The binder covers a mostly helical surface of a TetR/AcrR family transcriptional regulator C-terminal domain-containing protein from Kocuria. Aromatic and aliphatic side chains form a hydrophobic patch there, bordered by histidines and accessible backbone groups. All structures and binding effects described here are computed predictions, and none has been measured.

Target sequence: MSYWDHRKPVHRTRAVDDLFDLGLDHALGADPAVRHAVDTCELTGLMLAYHAHLTRHGWACLVIGMRAPRGPHYLRLSERMIALLDELGAPDPLSAAYTLATFTLGSALTQPMAPFERAAPVDAEIAPRYARLHTEHPVDTDAVFRSGLTALTRTALTRDDTDGAGHGGARQGPR

Starting minibinder, 76 residues: GALTIEMMRDVTEQVKDILDPDEFNKAMDGIQAKYNQAADDSDDPVEKDQYKRSGEQLRDLSDIIFEVIQELEAAE

Backbone model:
């Protein structure tokens, strides 16, 4: 149903916050790489497409971080992420999805600022290791994202308590 | 960053309730002109580039919201 609140029966008057929610979902629905990834990609491909989308639309990171999006494209993306983590055997697919999504948002929001971060001086008297490494080589932000995604996915799939019952093991009892 | 949050606040303040796409575009053009002027007025290269990037984000956001407003009007 596409009806608005009866107190606002026409969409001539809209709060800008509603437009941010609609804009986020419109942008997700219009992104062919995201649509393809939701339909066909494994977890890494899905997260890479999502990361690229958010890097291009930095304002979307703020909408997601400050609001609870519930548009259909955002929900399909979220459902696919959770489903893939569930299929991989994550003991808590929802928390795993939050972990990966949060990392993806943080990386996408900060990655475009990497050139400015590189140019900003580091006070070597306060931070000598940072200052030295900062000037020795650039950080490859795409490689950092992929590496972090891999590590966080592995952590999300791992049971961290051998005394507890788990879903991933073939054996759950004592020997 | 902080300038992206400021950009979204400026959009909120200038365009609380939009009745049509032309009014929305005019408001967005006004904010864009402010960012262009702020970049021109700054003598800090980092700050100038931050205003430029905020303007790019504003343009991207405004293009998307313009399409949304047009779709809502077409559904009338």
């Amino acid at each position: 149903m596409s009806y608005w609140d009866h107190r606002k029966p026409v969409h001539r008057t809209r709060a800008v916050d509603d437009l941010f929610d609609l804009g986020l979902d419109h942008a997700l629905g219009a992104d062919p790489a995201v649509r393809h990834a939701v339909d066909t990609c494994e977890l890494t491909g899905l997260m890479l497409a999502y990361h690229a989308h958010l890097t291009r639309h930095g304002w979307a990171c703020l909408v997601i971080g400050m609001r609870a999006p519930r548009g259909p494209h955002y929900l399909r993306l979220s459902e696919r992420m959770i489903a893939l983590l569930d299929e991989l055997g994550a003991p808590d697919p929802l928390s795993a999805a939050y972990t990966l999504a949060t990392f993806t948002l943080g990386s996408a929001l900060t990655q475009p600022m990497a050139p400015f971060e590189r140019a900003a001086p580091v006070d070597a008297e306060i931070a000598p290791r940072y200052a030295r490494l900062h000037t020795e080589h650039p950080v490859d932000t795409d490689a950092v994202f992929r590496s972090g995604l891999t590590a966080l996915t592995r952590t999300a799939l791992t049971r961290d308590d051998t005394d507890g019952a788990g879903h991933g093991g073939a054996r759950q009892g004592p020997r | 960053g902080a300038l992206t949050i400021e950009m979204m606040r400026d959009v909120t303040e200038q365009v609380k309730d939009i009745l049509d796409p032309d009014e929305f575009n005019k408001a967005m053009d006004g904010i864009q002109a402010k960012y262009n002027q702020a970049a021109d007025d700054s003598d800090d290269p980092v700050e100038k580039d931050q205003y430029k990037r905020s303007g790019e984000q504003l343009r991207d956001l405004s293009d998307i919201i313009f399409e949304v407003i047009q779709e809502l009007e077409a559904a009338e």

The binder's third helix supplies most of the starting interface, with L61 and I64 against target W59 and with Q57, D60 and E67 making hydrogen bonds around them. Its first helix adds contacts with target F20 and L62. Mutations always refer to the binder, and each design is made from, and compared with, the best design so far.

The first design is T12->E + D49->A. Binder T12, in the first helix, touches target V16, while D49, in the third, rests against target F116. Predicted affinity rises, and both mutations are carried forward. The new side chains keep the same partners, although E12 sits near the like charge of target D17, and binder R53 gains a hydrogen bond to the backbone of target T55. Removing a carboxylate from beside an aromatic ring may help, but neither mutation is tested alone.

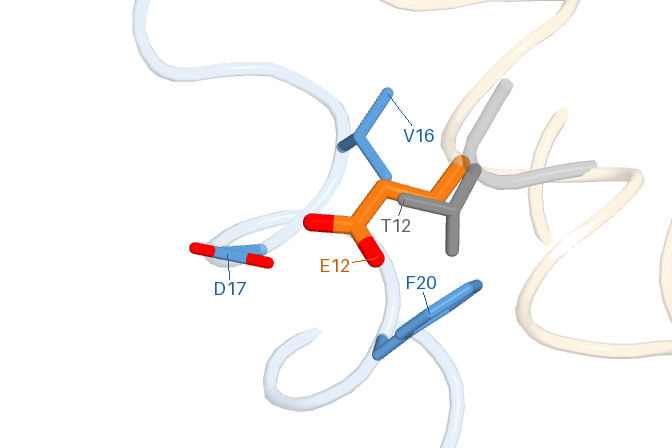
T12->E with target V16, D17 and F20, showing the old side chain in gray, the new one in orange and target residues in blue. Throughout, dashed lines are the polar contacts of just the one model drawn; the discussion ignores those that don't recur across predictions.

L3->R + L61->F + L72->E replaces three leucines. Binder L61 lies against target W59, whereas L3 only grazes target L62 and L109, and L72 target L19 and L22. Here predicted affinity falls. F61 reaches target L19, F20 and W59, but binder I65 loses target F20 and I69 loses target L19, and neither new charge finds a steady partner. The larger ring may be displacing its neighbors.

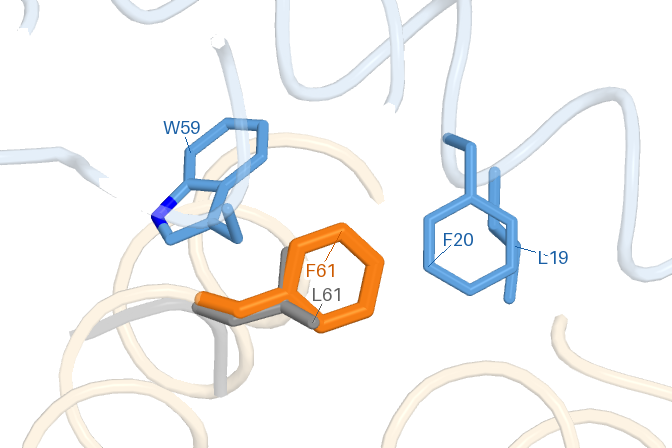
L61->F beside target L19, F20 and W59.

In D20->R + E67->F + E73->K, only binder E67 starts with a lasting contact, a hydrogen bond to target H26. The result is a fall in predicted affinity. F67 leans on the histidine but cannot supply that bond, and R20 and K73 stay off the target. The missing bond could matter, as could the considerable shift toward positive charge.

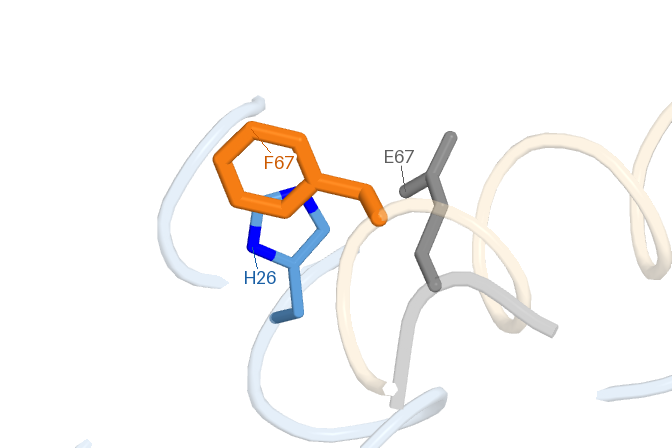
E67->F next to target H26.

Next comes L3->A + R53->E + E67->M. Binder L3 brushes target L62 and L109, R53 bonds to the backbone of target T55 and touches P112, and E67 bonds to target H26. Predicted affinity is essentially unchanged, and the mutations are not kept. A3 has no steady contact, and E53 skims target P112 and M113. M67 lies against target H26, which now forms a hydrogen bond with binder E71, while binder M8 gains target W59. These gains may offset the losses.

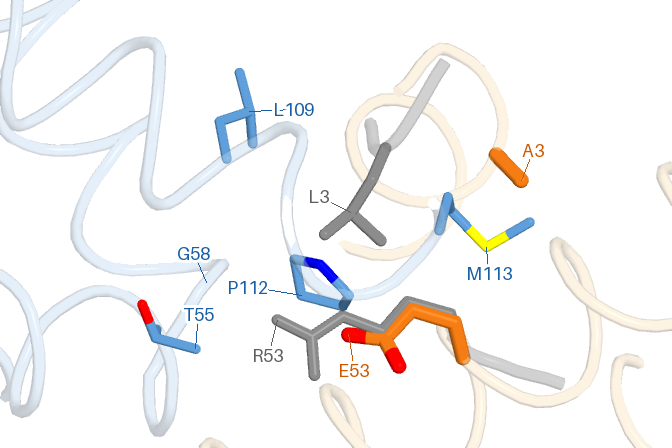
R53->E and L3->A with target T55, G58, L109, P112 and M113.

I5->Y + L19->W + L61->Q alters binder residues that touch target M66, R12 and W59, respectively. Predicted affinity falls sharply. The binder cannot be placed reliably, so there are no new contacts to interpret. A polar glutamine in the hydrophobic center is a plausible cause, though the two bulky aromatics could also contribute.

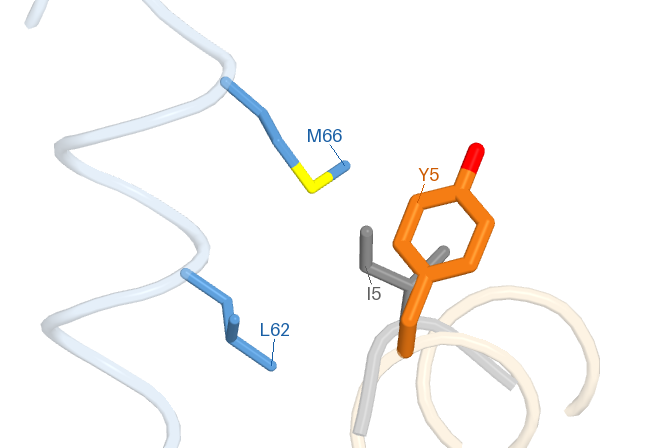
I5->Y near target L62 and M66, with the variant laid onto the earlier design's pose.

L19->I + D60->S changes a binder loop residue lying on target R12 and a third-helix aspartate that hydrogen-bonds to target H57 and W59. The pair lowers predicted affinity. Both replacements preserve those contacts, while target F20 loses binder V11 and gains L61. The contacts offer no clear explanation, although a neutral serine may make weaker hydrogen bonds than a carboxylate.

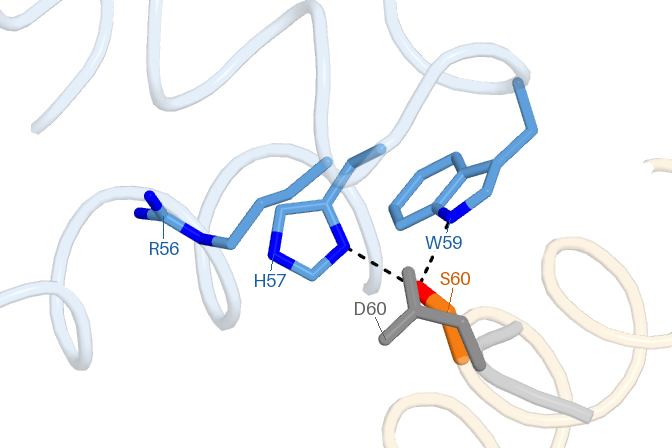
D60->S with target R56, H57 and W59.

I18->H + I64->Q pairs a loop position that has no steady partner with one that nestles among target G23, H26, A27 and W59. Predicted affinity drops. Q64 stays in that site and hydrogen-bonds to target H26, but binder E67 loses its own bond there; H18 remains out of contact. A surface formed by glycine, alanine and tryptophan probably suits a hydrocarbon better than an amide, which must shed water to fit.

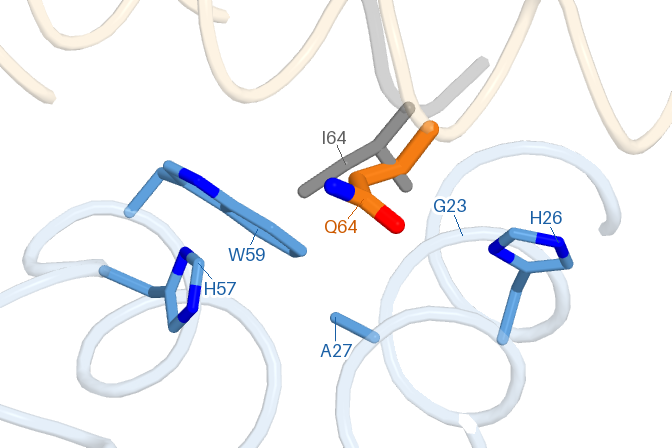
I64->Q among target G23, H26, A27, H57 and W59.

With L61->V + E71->F, the residues replaced are the leucine on target W59 and a glutamate at the fringe of target H26. A large fall in predicted affinity follows. V61 touches target F20 and W59, and F71 finds no lasting partner, so the contacts alone do not account for the size of the effect. Valine may fill the site less well, and its branching near the backbone is less favorable in a helix.

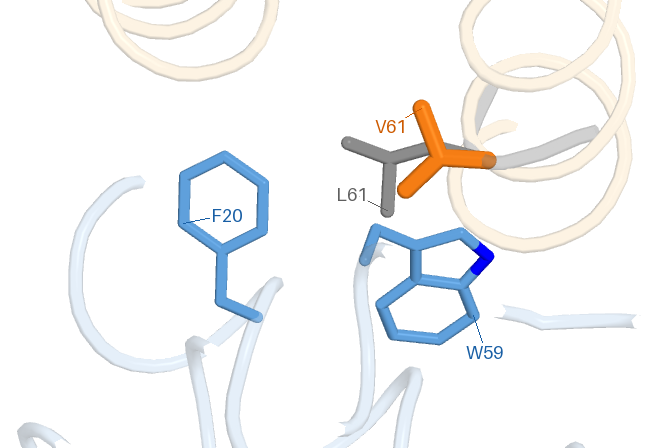
L61->V against target F20 and W59.

The next design is L19->R + I65->V + I69->L. Binder L19 touches target R12, I65 touches target L19 and F20, and I69 also meets target L19. Predicted affinity rises, making this the best design so far, and all three mutations are retained. R19, V65 and L69 all gather around target L19. In the first helix, binder I5 gains target G65, V15 gains target F20, and E12 forms a salt bridge with target R67. This suggests that the binder settles differently as a whole, an effect that cannot be assigned to one mutation.

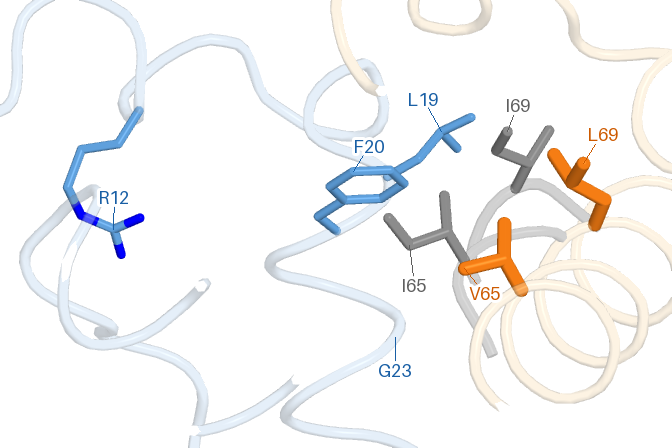
I65->V and I69->L with target R12, L19, F20 and G23.

E12->T + A49->E revisits two earlier positions. Binder E12 now touches target F20 and pairs with R67, despite the nearby negative charge of target D18, and A49 sits on target F116. This time predicted affinity falls. T12 contacts target V16 and D17, E49 meets target M113, and hydrogen bonds to the backbone of target T55 and R56 disappear. Losing the salt bridge and restoring an acid at position 49 are both plausible costs.

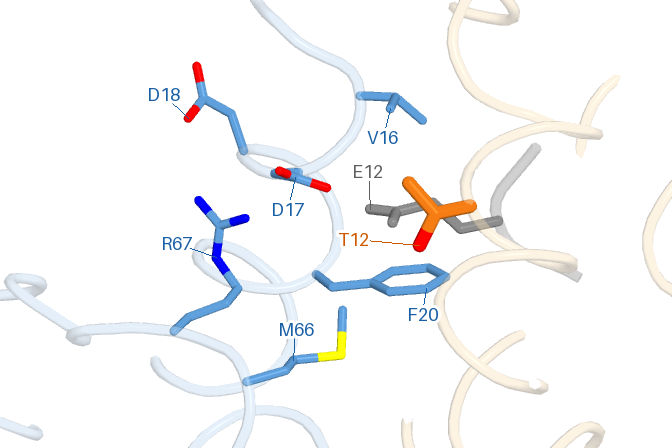
E12->T with target V16, D17, D18, F20, M66 and R67.

L3->D + I5->Y + F24->M changes three hydrophobic contacts: L3 with target L62, I5 with target G65 and M66, and second-helix F24 with target L19. The combination brings predicted affinity down. D3 has no steady partner, Y5 lies on target L62 and M66, and M24 hardly reaches target L19. Binder E12 also loses its salt bridge and V15 its contact with target F20, which suggests that the first helix has shifted.

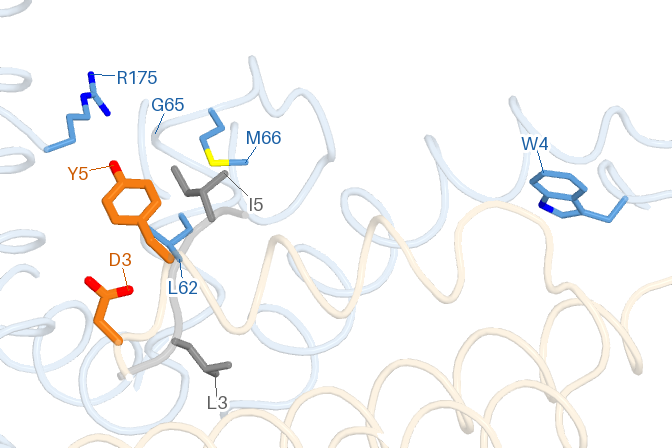
I5->Y and L3->D with target W4, L62, G65, M66 and R175.

I5->M + V11->I makes two conservative changes in the first helix, where I5 meets target G65 and M66 and V11 meets target F20. Predicted affinity declines. M5 touches target L62 and M66, and I11 keeps target F20, but binder V15 loses that ring. Since both replacements are hydrophobic, side-chain shape is the likely issue.

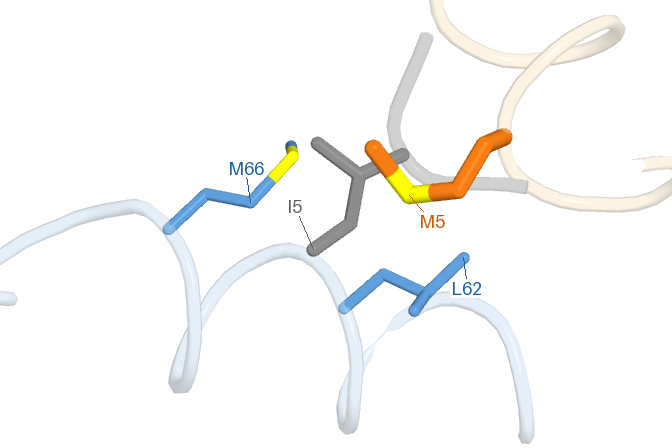
I5->M beside target L62 and M66, with the old binder laid onto the new pose.

In E6->D + E12->T + R53->M, binder E6 has no regular partner, E12 contacts target F20 and R67, and R53 engages the backbone of target T55 and the ring of P112. The design loses predicted affinity. D6 stays free, T12 touches target V16, and M53 rests on target P112 and F116. The salt bridge and the T55 bond are gone, as are binder Q57's bonds to target R56 and G58. The added nonpolar contacts apparently do not repay these combined polar losses.

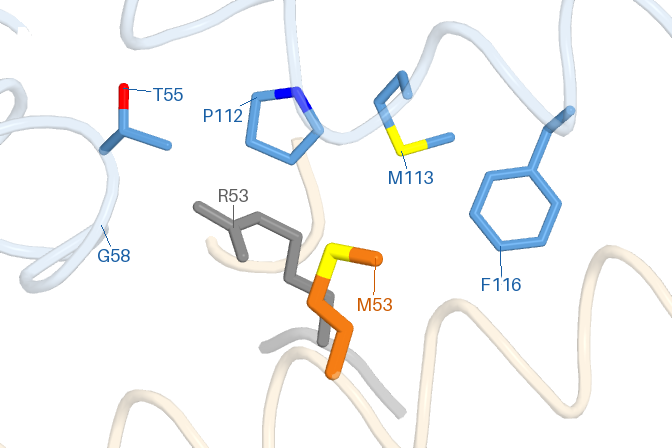
R53->M with target T55, G58, P112, M113 and F116.

L61->T + L72->F replaces one leucine seated on target F20 and W59 and another that just reaches target L22. Predicted affinity falls steeply, and no dependable bound arrangement emerges. Threonine is shorter than leucine, polar and less suited to a helix. Trouble at position 61 would fit the other designs that alter it, but F72 may share responsibility.

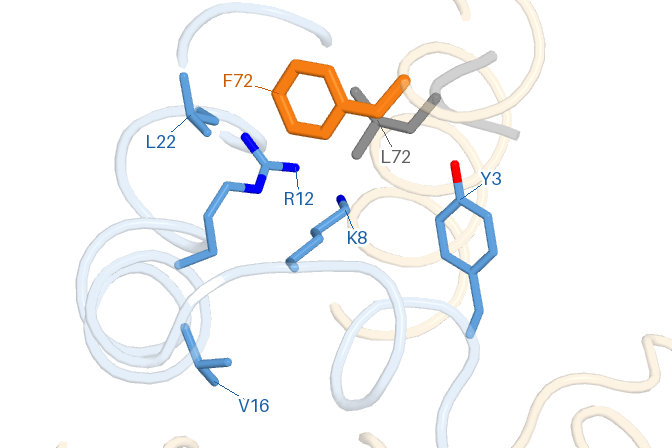
L72->F with target Y3, K8, R12, V16 and L22.

R9->K + L61->F + E67->D involves a glancing contact from R9 to target M66, the seat of L61 on target F20 and W59, and the bond from E67 to target H26. Predicted affinity goes down. K9 makes no steady contact, and the shorter D67 only skims the histidine. F61 keeps both aromatic partners, yet binder L3 and I5 lose their target contacts. The ring may again disturb nearby packing, with the missing hydrogen bond as another possible cost.

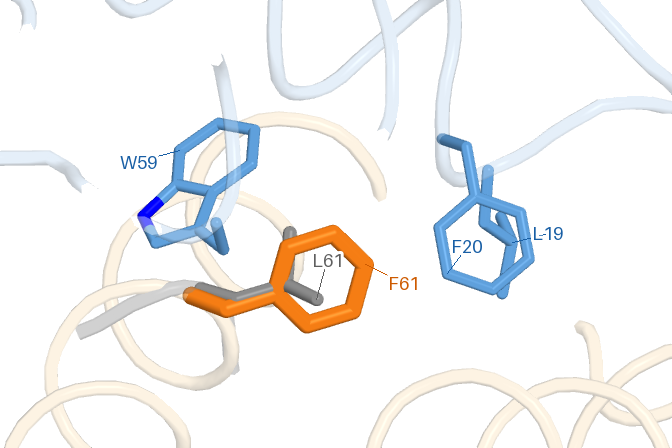
L61->F with target L19, F20 and W59.

E12->D + A49->I shortens the acid that contacts target F20 and R67 and enlarges the residue on target F116. The fall in predicted affinity is large. D12 keeps target F20 without the salt bridge, I49 touches target M113 and F116, and binder L3 and I5 lose their hold on target L62, G65 and M66. Aspartate is probably too short to reach the arginine, and isoleucine may be too bulky for its site.

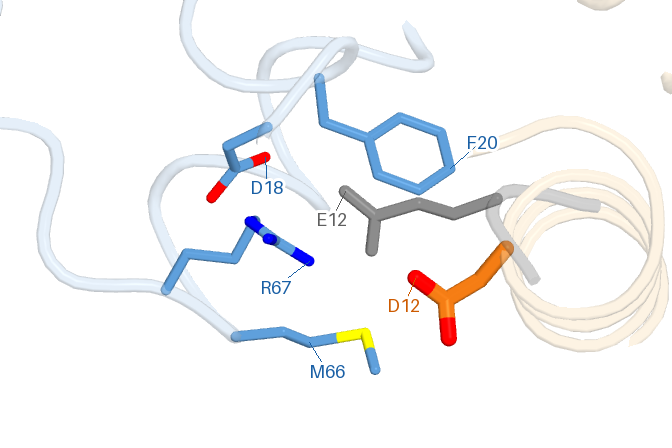
E12->D among target D18, F20, M66 and R67.

I5->L + Q57->L + I64->A acts on both main helices. Binder I5 touches target G65 and M66, Q57 hydrogen-bonds to the backbone of target R56, G58 and W59, and I64 covers target G23, H26, A27 and W59. Predicted affinity drops far below that of the best design so far. L5 now touches only target L62, L57 only target G58, and A64 only target W59. Leucine's side chain cannot hydrogen-bond and alanine leaves much of its site uncovered, so several losses probably add together.

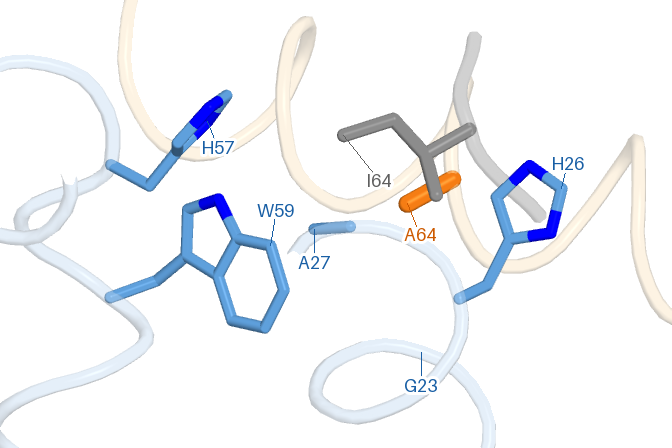
I64->A with target G23, H26, A27, H57 and W59.

The best design overall carries T12->E + L19->R + D49->A + I65->V + I69->L. Its predicted affinity is far above that of the starting design, and its interface is modelled with confidence.

Final sequence: GALTIEMMRDVEEQVKDIRDPDEFNKAMDGIQAKYNQAADDSDDPVEKAQYKRSGEQLRDLSDIVFEVLQELEAAE

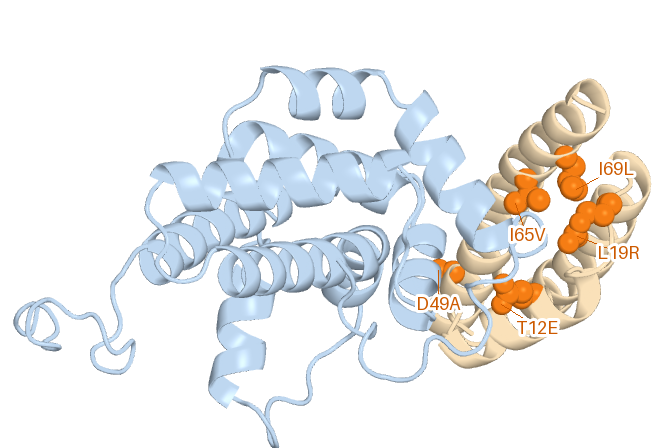
The whole final complex, with the target in pale blue, the binder in pale orange and the side chains that differ from the start as orange spheres.

Against this target, the predictions favor a closely fitted aliphatic center: binder L61 on target F20 and W59, and I64 across target G23, H26, A27 and W59. Every design that replaces either loses predicted affinity, although other mutations always come along. The favored design also surrounds target L19 with binder R19, F24, V65 and L69, and spreads binder L3, I5, M8, V11 and V15 over target F20, L62, G65 and M66.

Around that center, the predictions favor polar side chains of suitable reach: glutamine at binder position 57 for the target backbone, aspartate at 60 for target H57 and W59, and glutamate at 12 for target R67. A small, neutral residue at 49 suits target F116. Binder R53 and E67 appear more negotiable, at least when another residue bonds to target H26. The changes they disfavor are polar, smaller or aromatic residues at 61, polar or very small ones at 64, shorter ones at 12, acidic or bulky ones at 49, and any that pull the first helix away from its contacts.